The binder covers a patch of a phage tail assembly chaperone from Deinococcus, where helices and loops present a hydrophobic surface edged with charged side chains. All structures here are model-generated, and the effects on binding are predicted from them rather than measured.

Target: MTAKKKYTWQEVTNEPRGQFRVGDREFNDQDFTRRERADLYKALPGDPPLEELLLAILNARKIDPLHKDVDQEWLDANLSDKAVMRVLERVAPLIGLKLTTNEQAAESS

Starting binder, a 72-residue minibinder: QTFEELEREIRRLAEDADPEIRERARLALEQIEAAKRAGNPNPFRGFSPRQVLRILRYYLRLYRRFRRRQRQ

Predicted complex (target, then binder):
Amino acid sequence: MTAKKKYTWQEVTNEPRGQFRVGDREFNDQDFTRRERADLYKALPGDPPLEELLLAILNARKIDPLHKDVDQEWLDANLSDKAVMRVLERVAPLIGLKLTTNEQAAESS
Amino acid sequence: QTFEELEREIRRLAEDADPEIRERARLALEQIEAAKRAGNPNPFRGFSPRQVLRILRYYLRLYRRFRRRQRQ
Repeated sequence: MTAKKKYTWQEVTNEPRGQFRVGDREFNDQDFTRRERADLYKALPGDPPLEELLLAILNARKIDPLHKDVDQEWLDANLSDKAVMRVLERVAPLIGLKLTTNEQAAESS
Repeated sequence: QTFEELEREIRRLAEDADPEIRERARLALEQIEAAKRAGNPNPFRGFSPRQVLRILRYYLRLYRRFRRRQRQ
């Protein structure tokens, strides 16, 4: 008799996840499922403004799905250039783009 | 075309006078080269090279602004 295998969403994901805070909101950097990626791609046809893409990624990664979506006004009101830079470093891997090494990411909490 | 244009732009940034820009460009280039060695036709998880380039340029523009403010 083989051992019973327990499945969790974490066992079927492609990467470890974490939580991070941006301004007054909390997000995760969990890899997109195939459905989530398809939905994001449909919501951003063509060549959207850069910060619109960033906001769409963040809204797809809200910890609490009942919170209002973040928007350009929230971004402008709550984040310095340094903070936006850090957000991009955290979420760019979700689109396959690594902006820092793993060592740099661990040091900058 | 667009993928090759992405690589060309990143290689140009790897020659930037700013050593931190060079380091960031080298990291991005290594990811592209690693994906090519692995035969990965979609190294950016389905996003286009154009979208990726726009994000990279945006990040580098913010980085340059941050460095200027820090020096002052």

Each step mutates the parent, meaning the best design so far. Mutated residues belong to the binder, and the partners they touch belong to the target.

## Step 1

R50W, Y58P and R69Y alter helix 3. Arg50 forms a salt bridge with Asp47, and Arg69 grazes Asp81. Tyr58 lies against Leu50, Val84 and Leu88 and hydrogen-bonds to Glu51. Introduced into the binder, these mutations greatly compromise predicted affinity. The variant cannot be placed reliably. Proline is the main suspect, since it disrupts helices and removes a well-packed ring.

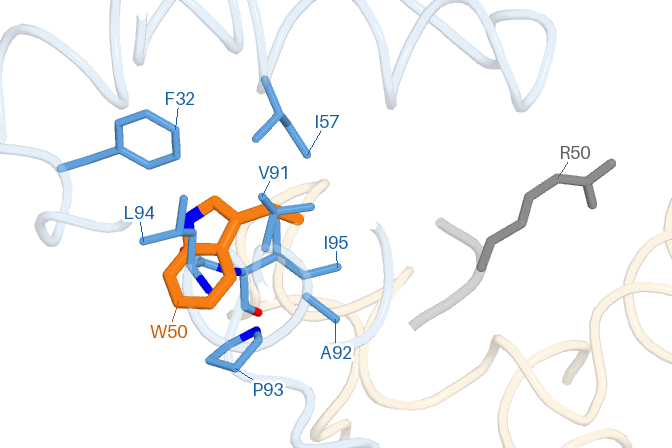
R50W overlaid on the parent's pose near target Phe32, Val91 and Ile95, with the old side chain gray, the new one orange and target residues blue. Throughout, dashed lines are the polar contacts of just the one model drawn; the description keeps to bonds found in a majority of the models.

## Step 2

L27E replaces a helix 2 leucine resting on Thr100, and R50E reverses the charge facing Asp47. R45A trims a loop arginine that pairs with Asp31, touches Ile95 and Gly96, and bonds through its backbone to Arg37. With all three, we see looser predicted binding and an uncertain pose. Repulsion between Glu50 and the target's Asp47 may contribute.

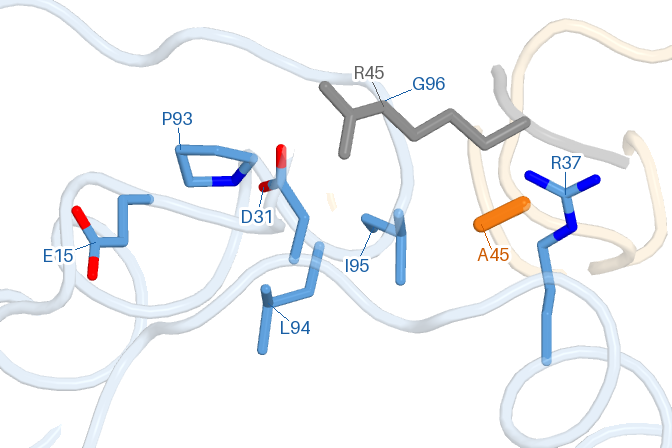
R45A with target Asp31, Arg37, Ile95 and Gly96.

## Step 3

G46A changes a loop glycine that skims Tyr41, and I55K changes a helix 3 isoleucine packed against Leu53. This variant is predicted to bind far more loosely, with no dependable pose. Burying a charge among the target's leucines is probably costly, though the loop may also need glycine's flexibility.

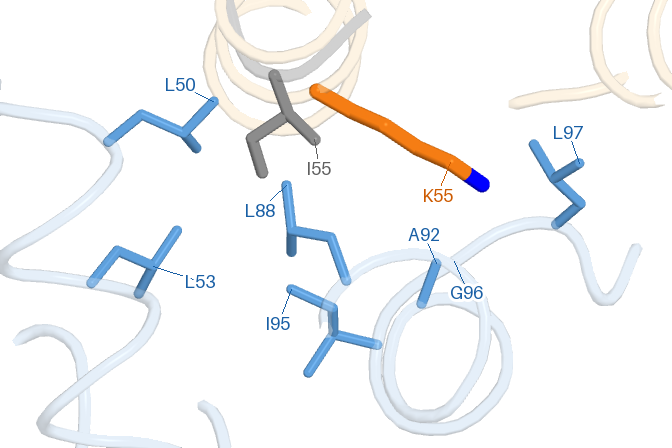
I55K with target Leu50, Leu53, Leu88 and Leu97.

## Step 4

R24D replaces a helix 2 arginine just reaching Leu99 and Gln104, while I55M again changes the contact with Leu53. Applied to the parent, the pair strongly disfavors predicted binding and leaves the pose unresolved. Methionine is hydrophobic, so its longer, more flexible shape or the charge reversal at 24 could be responsible.

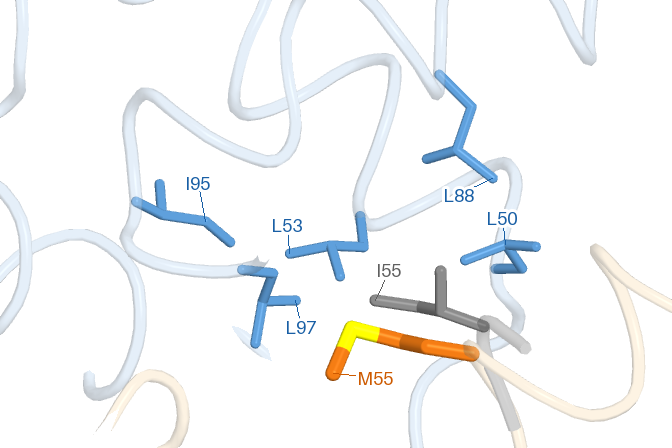
I55M with target Leu53, Leu88, Ile95 and Leu97.

## Step 5

R45A again removes the bridge to Asp31, now alongside I55L, at the Leu53 contact, and F66V, which shrinks a ring lying on Lys82 and Met85. As a result, predicted affinity is gained, and this becomes the parent. Ala45 keeps Ile95, Leu55 shifts to Leu88 and Ile95, and Val66 meets Asp81 and Lys82. Leucine may fit the hydrophobic patch better, although no mutation is isolated. The Asp31 bridge appears dispensable.

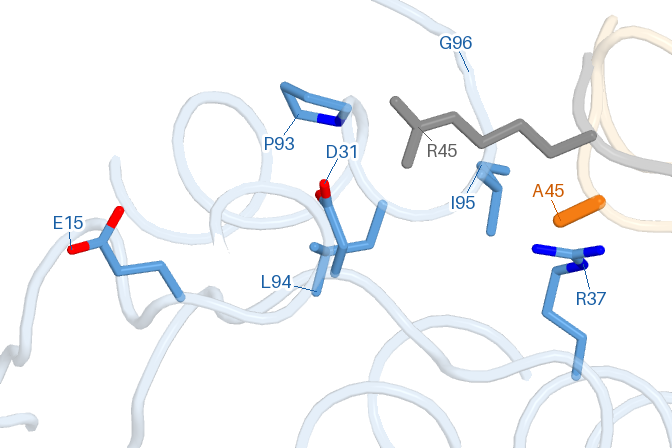
R45A beside target Asp31, Arg37 and Ile95.

## Step 6

L56Y, Y59L and R65W all fall in helix 3. Leu56 brushes Leu97 and Leu99, and Arg65 pairs with Asp81. Tyr59 covers Met85, Leu88 and Leu99 and hydrogen-bonds to Glu89. Once they are introduced, modelled affinity is severely compromised and the binder's placement is unclear. Leucine cannot supply tyrosine's hydroxyl, nor tryptophan arginine's charge, and both losses may matter.

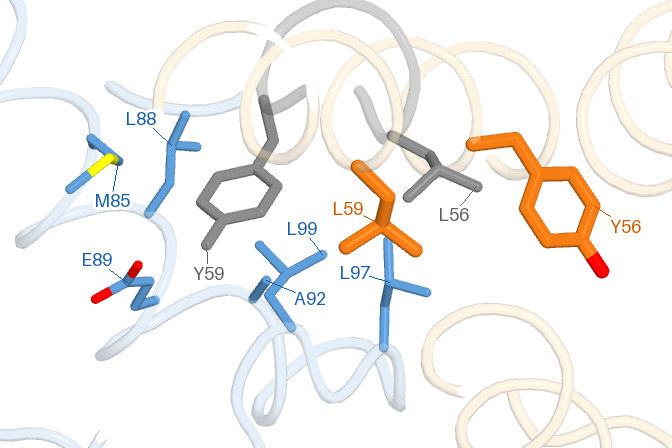
Y59L and L56Y overlaid on the parent's pose, with target Met85, Glu89, Leu97 and Leu99.

## Step 7

R54F replaces an arginine that bridges to Asp47, bonds to the Pro48 backbone and leans on Leu50. Q70W enlarges a glutamine at the fringe of Lys82. If we introduce both, we see much looser predicted binding, with no settled arrangement. Phenylalanine can make neither of arginine's polar bonds, which is the likelier problem.

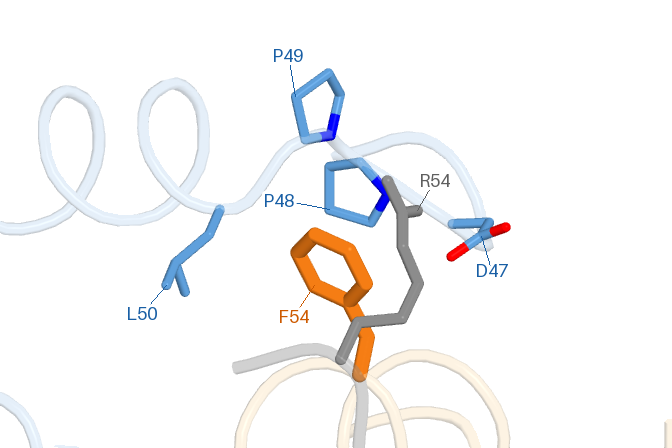
R54F with target Asp47, Pro48 and Leu50.

## Step 8

R50M removes a salt bridge to Asp47, L55Q makes the contact with Leu88 and Ile95 polar, and R65K shortens the partner of Asp81. This variant is expected to bind much more loosely, and its pose is unreliable. Like lysine earlier, glutamine at 55 probably suits its nonpolar surroundings poorly.

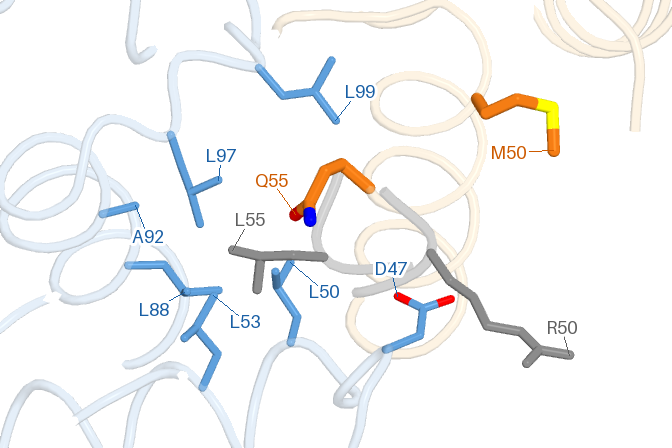
L55Q and R50M with target Asp47, Leu53, Leu88 and Leu97.

## Step 9

R61Y changes a residue just reaching Leu50. L62F enlarges a leucine set against Asp81, Val84 and Met85, and V66I extends the valine beside Asp81 and Lys82. Applied to the parent, they heavily disfavor predicted binding, and no trustworthy pose emerges. Crowding at 62 is plausible. Size alone is a weak explanation at 66, which originally holds phenylalanine.

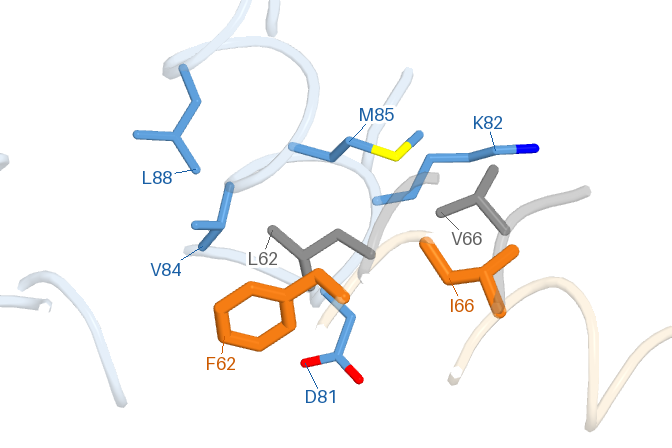
L62F and V66I with target Asp81, Lys82, Val84 and Met85.

## Step 10

Q31E charges a helix 2 glutamine that touches Leu97 and bonds to the Lys98 backbone. R50E again puts an acid opposite Asp47, and Y59K replaces the ring spanning Met85, Leu88, Glu89 and Leu99. As a result, much predicted affinity is lost, along with any clear pose. Lysine could pair with Glu89 but probably cannot replace the ring's packing.

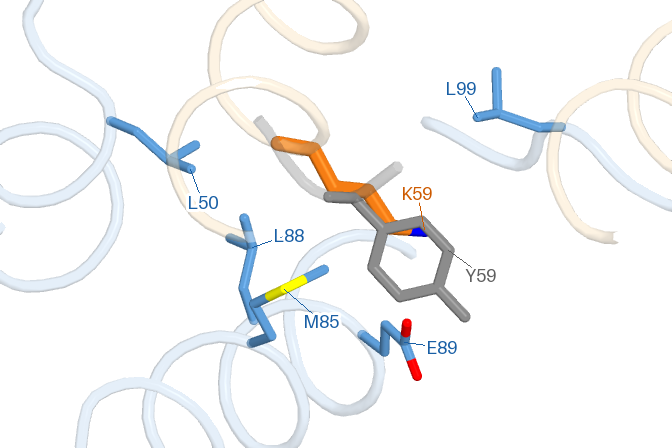
Y59K with target Met85, Leu88, Glu89 and Leu99.

## Step 11

Q51T shortens a helix 3 glutamine that only skims Leu44, Gly46, Pro48 and Leu53. Y63F removes the hydroxyl from a ring resting on Met85. Introduced together, they improve predicted affinity and are carried forward.

Thr51 hydrogen-bonds to Asp47 and sits against Pro48, while Phe63 keeps Met85. The binder's Phe47 gains target Leu44, and its Leu55 trades Leu88 for Leu50 and Leu97. Threonine's short reach seems well matched to this target loop, though Y63F may share the credit.

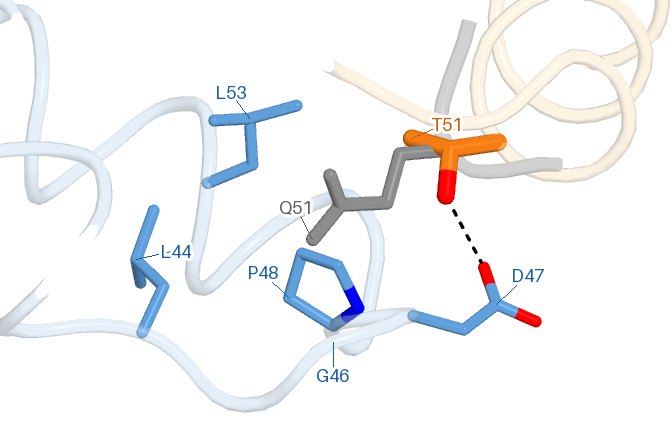
Q51T with target Leu44, Asp47, Pro48 and Leu53.

## Step 12

R50N removes a bridge to Asp47, Y59D swaps the ring bonded to Glu89 for an acid, and V66W adds bulk against Asp81, Lys82 and Met85. With these we see far looser predicted binding and an ill-defined complex. Asp59 would both give up hydrophobic packing and face the target's Glu89 with a like charge, making it a likely cause.

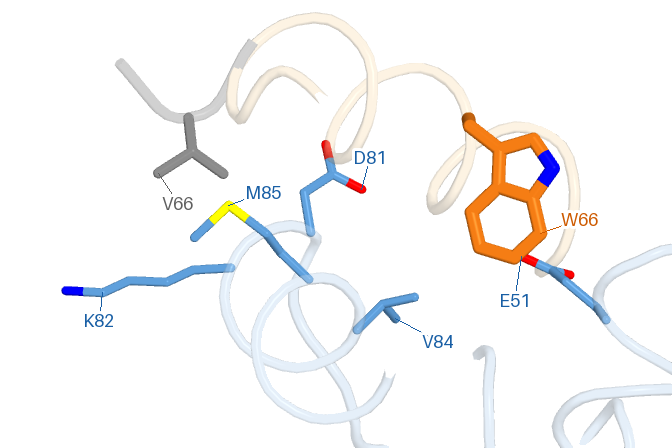
V66W overlaid on the parent's pose, with target Asp81, Lys82 and Met85.

## Step 13

I21T changes a helix 2 residue with no steady hold on the target. The variant is predicted to bind more tightly and becomes the parent. Thr21 makes no lasting contact either, and the binder's Leu27 loses target Lys98 and Leu99. The gain belongs to this one mutation, but the contacts do not explain it.

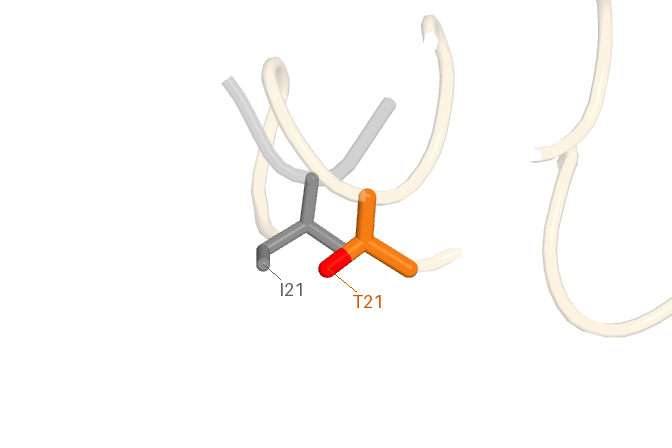
I21T, with no target residue near enough to draw.

## Step 14

A45I enlarges the loop alanine against Arg37 and Ile95. R54L replaces the arginine that holds Asp47, the Pro48 backbone and Leu50. Applied to the parent, they strongly disfavor predicted binding.

Ile45 only grazes Arg37, and Leu54 retains just Leu50. The binder's Phe47 also loses Leu40 and Leu44, and its Gln31 loses Leu97. Together with step 7, this suggests that position 54 needs arginine's polar bonds, though the bulkier residue at 45 may also displace the binder's loop.

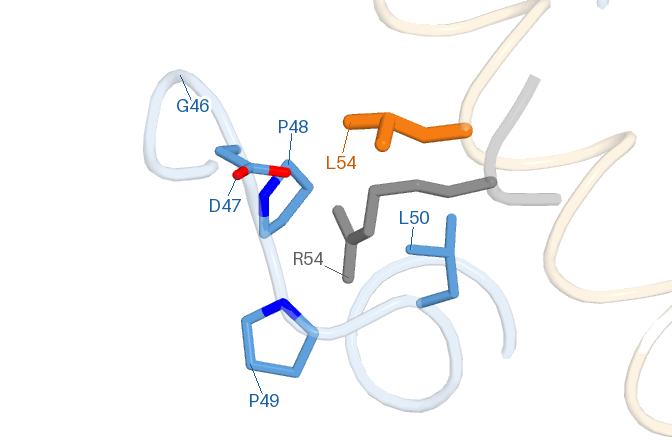
R54L with target Asp47, Pro48 and Leu50.

## Step 15

E23R changes a helix 2 glutamate just reaching Thr101, P43K a loop proline skimming Ile95 and Gly96, and R50Q the arginine paired with Asp47. As a result, predicted affinity is gained, and all three are kept.

Arg23 has no steady partner, Lys43 brushes Arg37, Ile95 and Gly96, and Gln50 only grazes Asp47. The binder's Arg24 now hydrogen-bonds to Thr100, and its Leu27 regains Lys98 and Leu99. Meanwhile its Gln31, Phe47 and Tyr58 lose Leu97, Ile95 and Val84, respectively. The benefit may be indirect, through a better-seated helix 2. The salt bridge from position 50 evidently is not required.

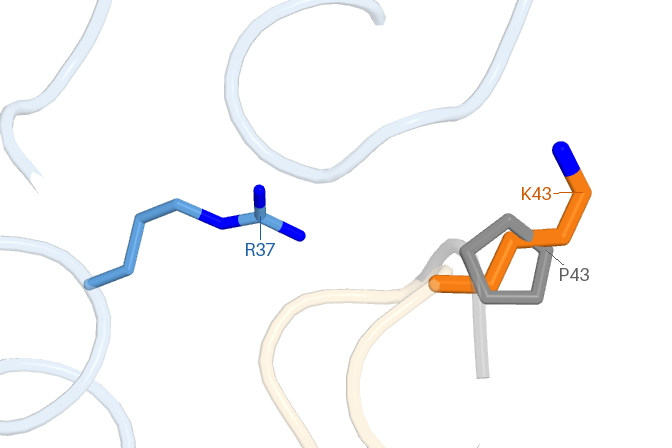
P43K with target Arg37.

## Step 16

L27V shortens the leucine lying along Lys98, Leu99 and Thr100. A45Q lengthens the alanine on Ile95, and F63L replaces the ring on Met85. Introduced into the binder, they compromise predicted affinity.

Gln45 keeps Ile95 and hydrogen-bonds to Arg37, Leu63 keeps Met85, and the binder's Phe47 trades Leu44 for Ile95. Val27, however, touches only Thr101, and the binder's Arg24 loses its bond to Thr100. A weaker hold by helix 2 may outweigh the new hydrogen bond.

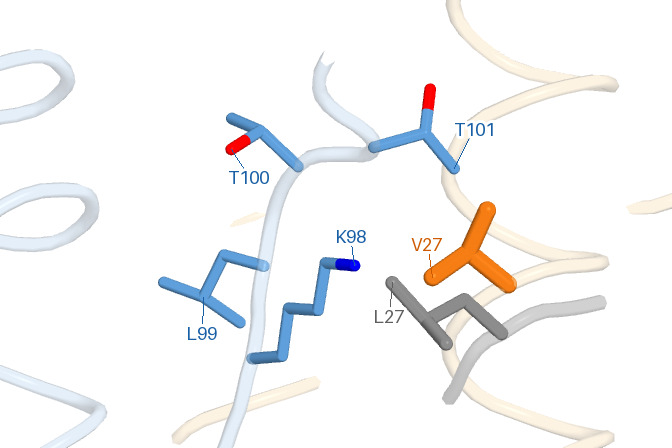
L27V with target Lys98, Leu99, Thr100 and Thr101.

## What the target favors

The best design comes from step 15 and carries I21T, E23R, P43K, R45A, R50Q, Q51T, I55L, Y63F and F66V. It is predicted to bind far better than the start, with a confidently modelled interface.

Final binder: QTFEELEREIRRLAEDADPETRRRARLALEQIEAAKRAGNPNKFAGFSPQTVLRLLRYYLRLFRRVRRRQRQ

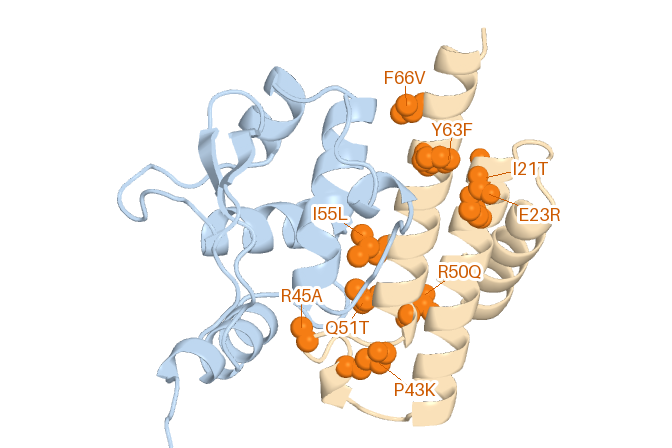
The final complex, with the target pale blue, the binder pale orange and side chains that differ from the start as orange spheres.

The predictions favor a hydrophobic center on binder helix 3. Val52 and Leu55 meet target Leu97, while Leu62, Phe63 and Val66 gather around Met85. Tyr58 and Tyr59 combine ring packing with hydrogen bonds to target Glu51 and Glu89.

At the edges, the favored design pairs Arg54 and Thr51 with target Asp47, and Arg65 and Arg69 with target Asp81. In the binder's loop, a small Ala45 rests on Ile95, and the Phe47 ring covers Leu40, Tyr41 and Leu44. On helix 2, Arg24, Leu27 and Gln31 hold the target from Lys98 to Thr100.

Most mutations come in groups, so individual preferences remain inferences. The predictions argue against proline within helix 3, polar or charged residues at 55, loss of the tyrosine at 59, hydrophobic replacements for Arg54, and acids facing the target's acids.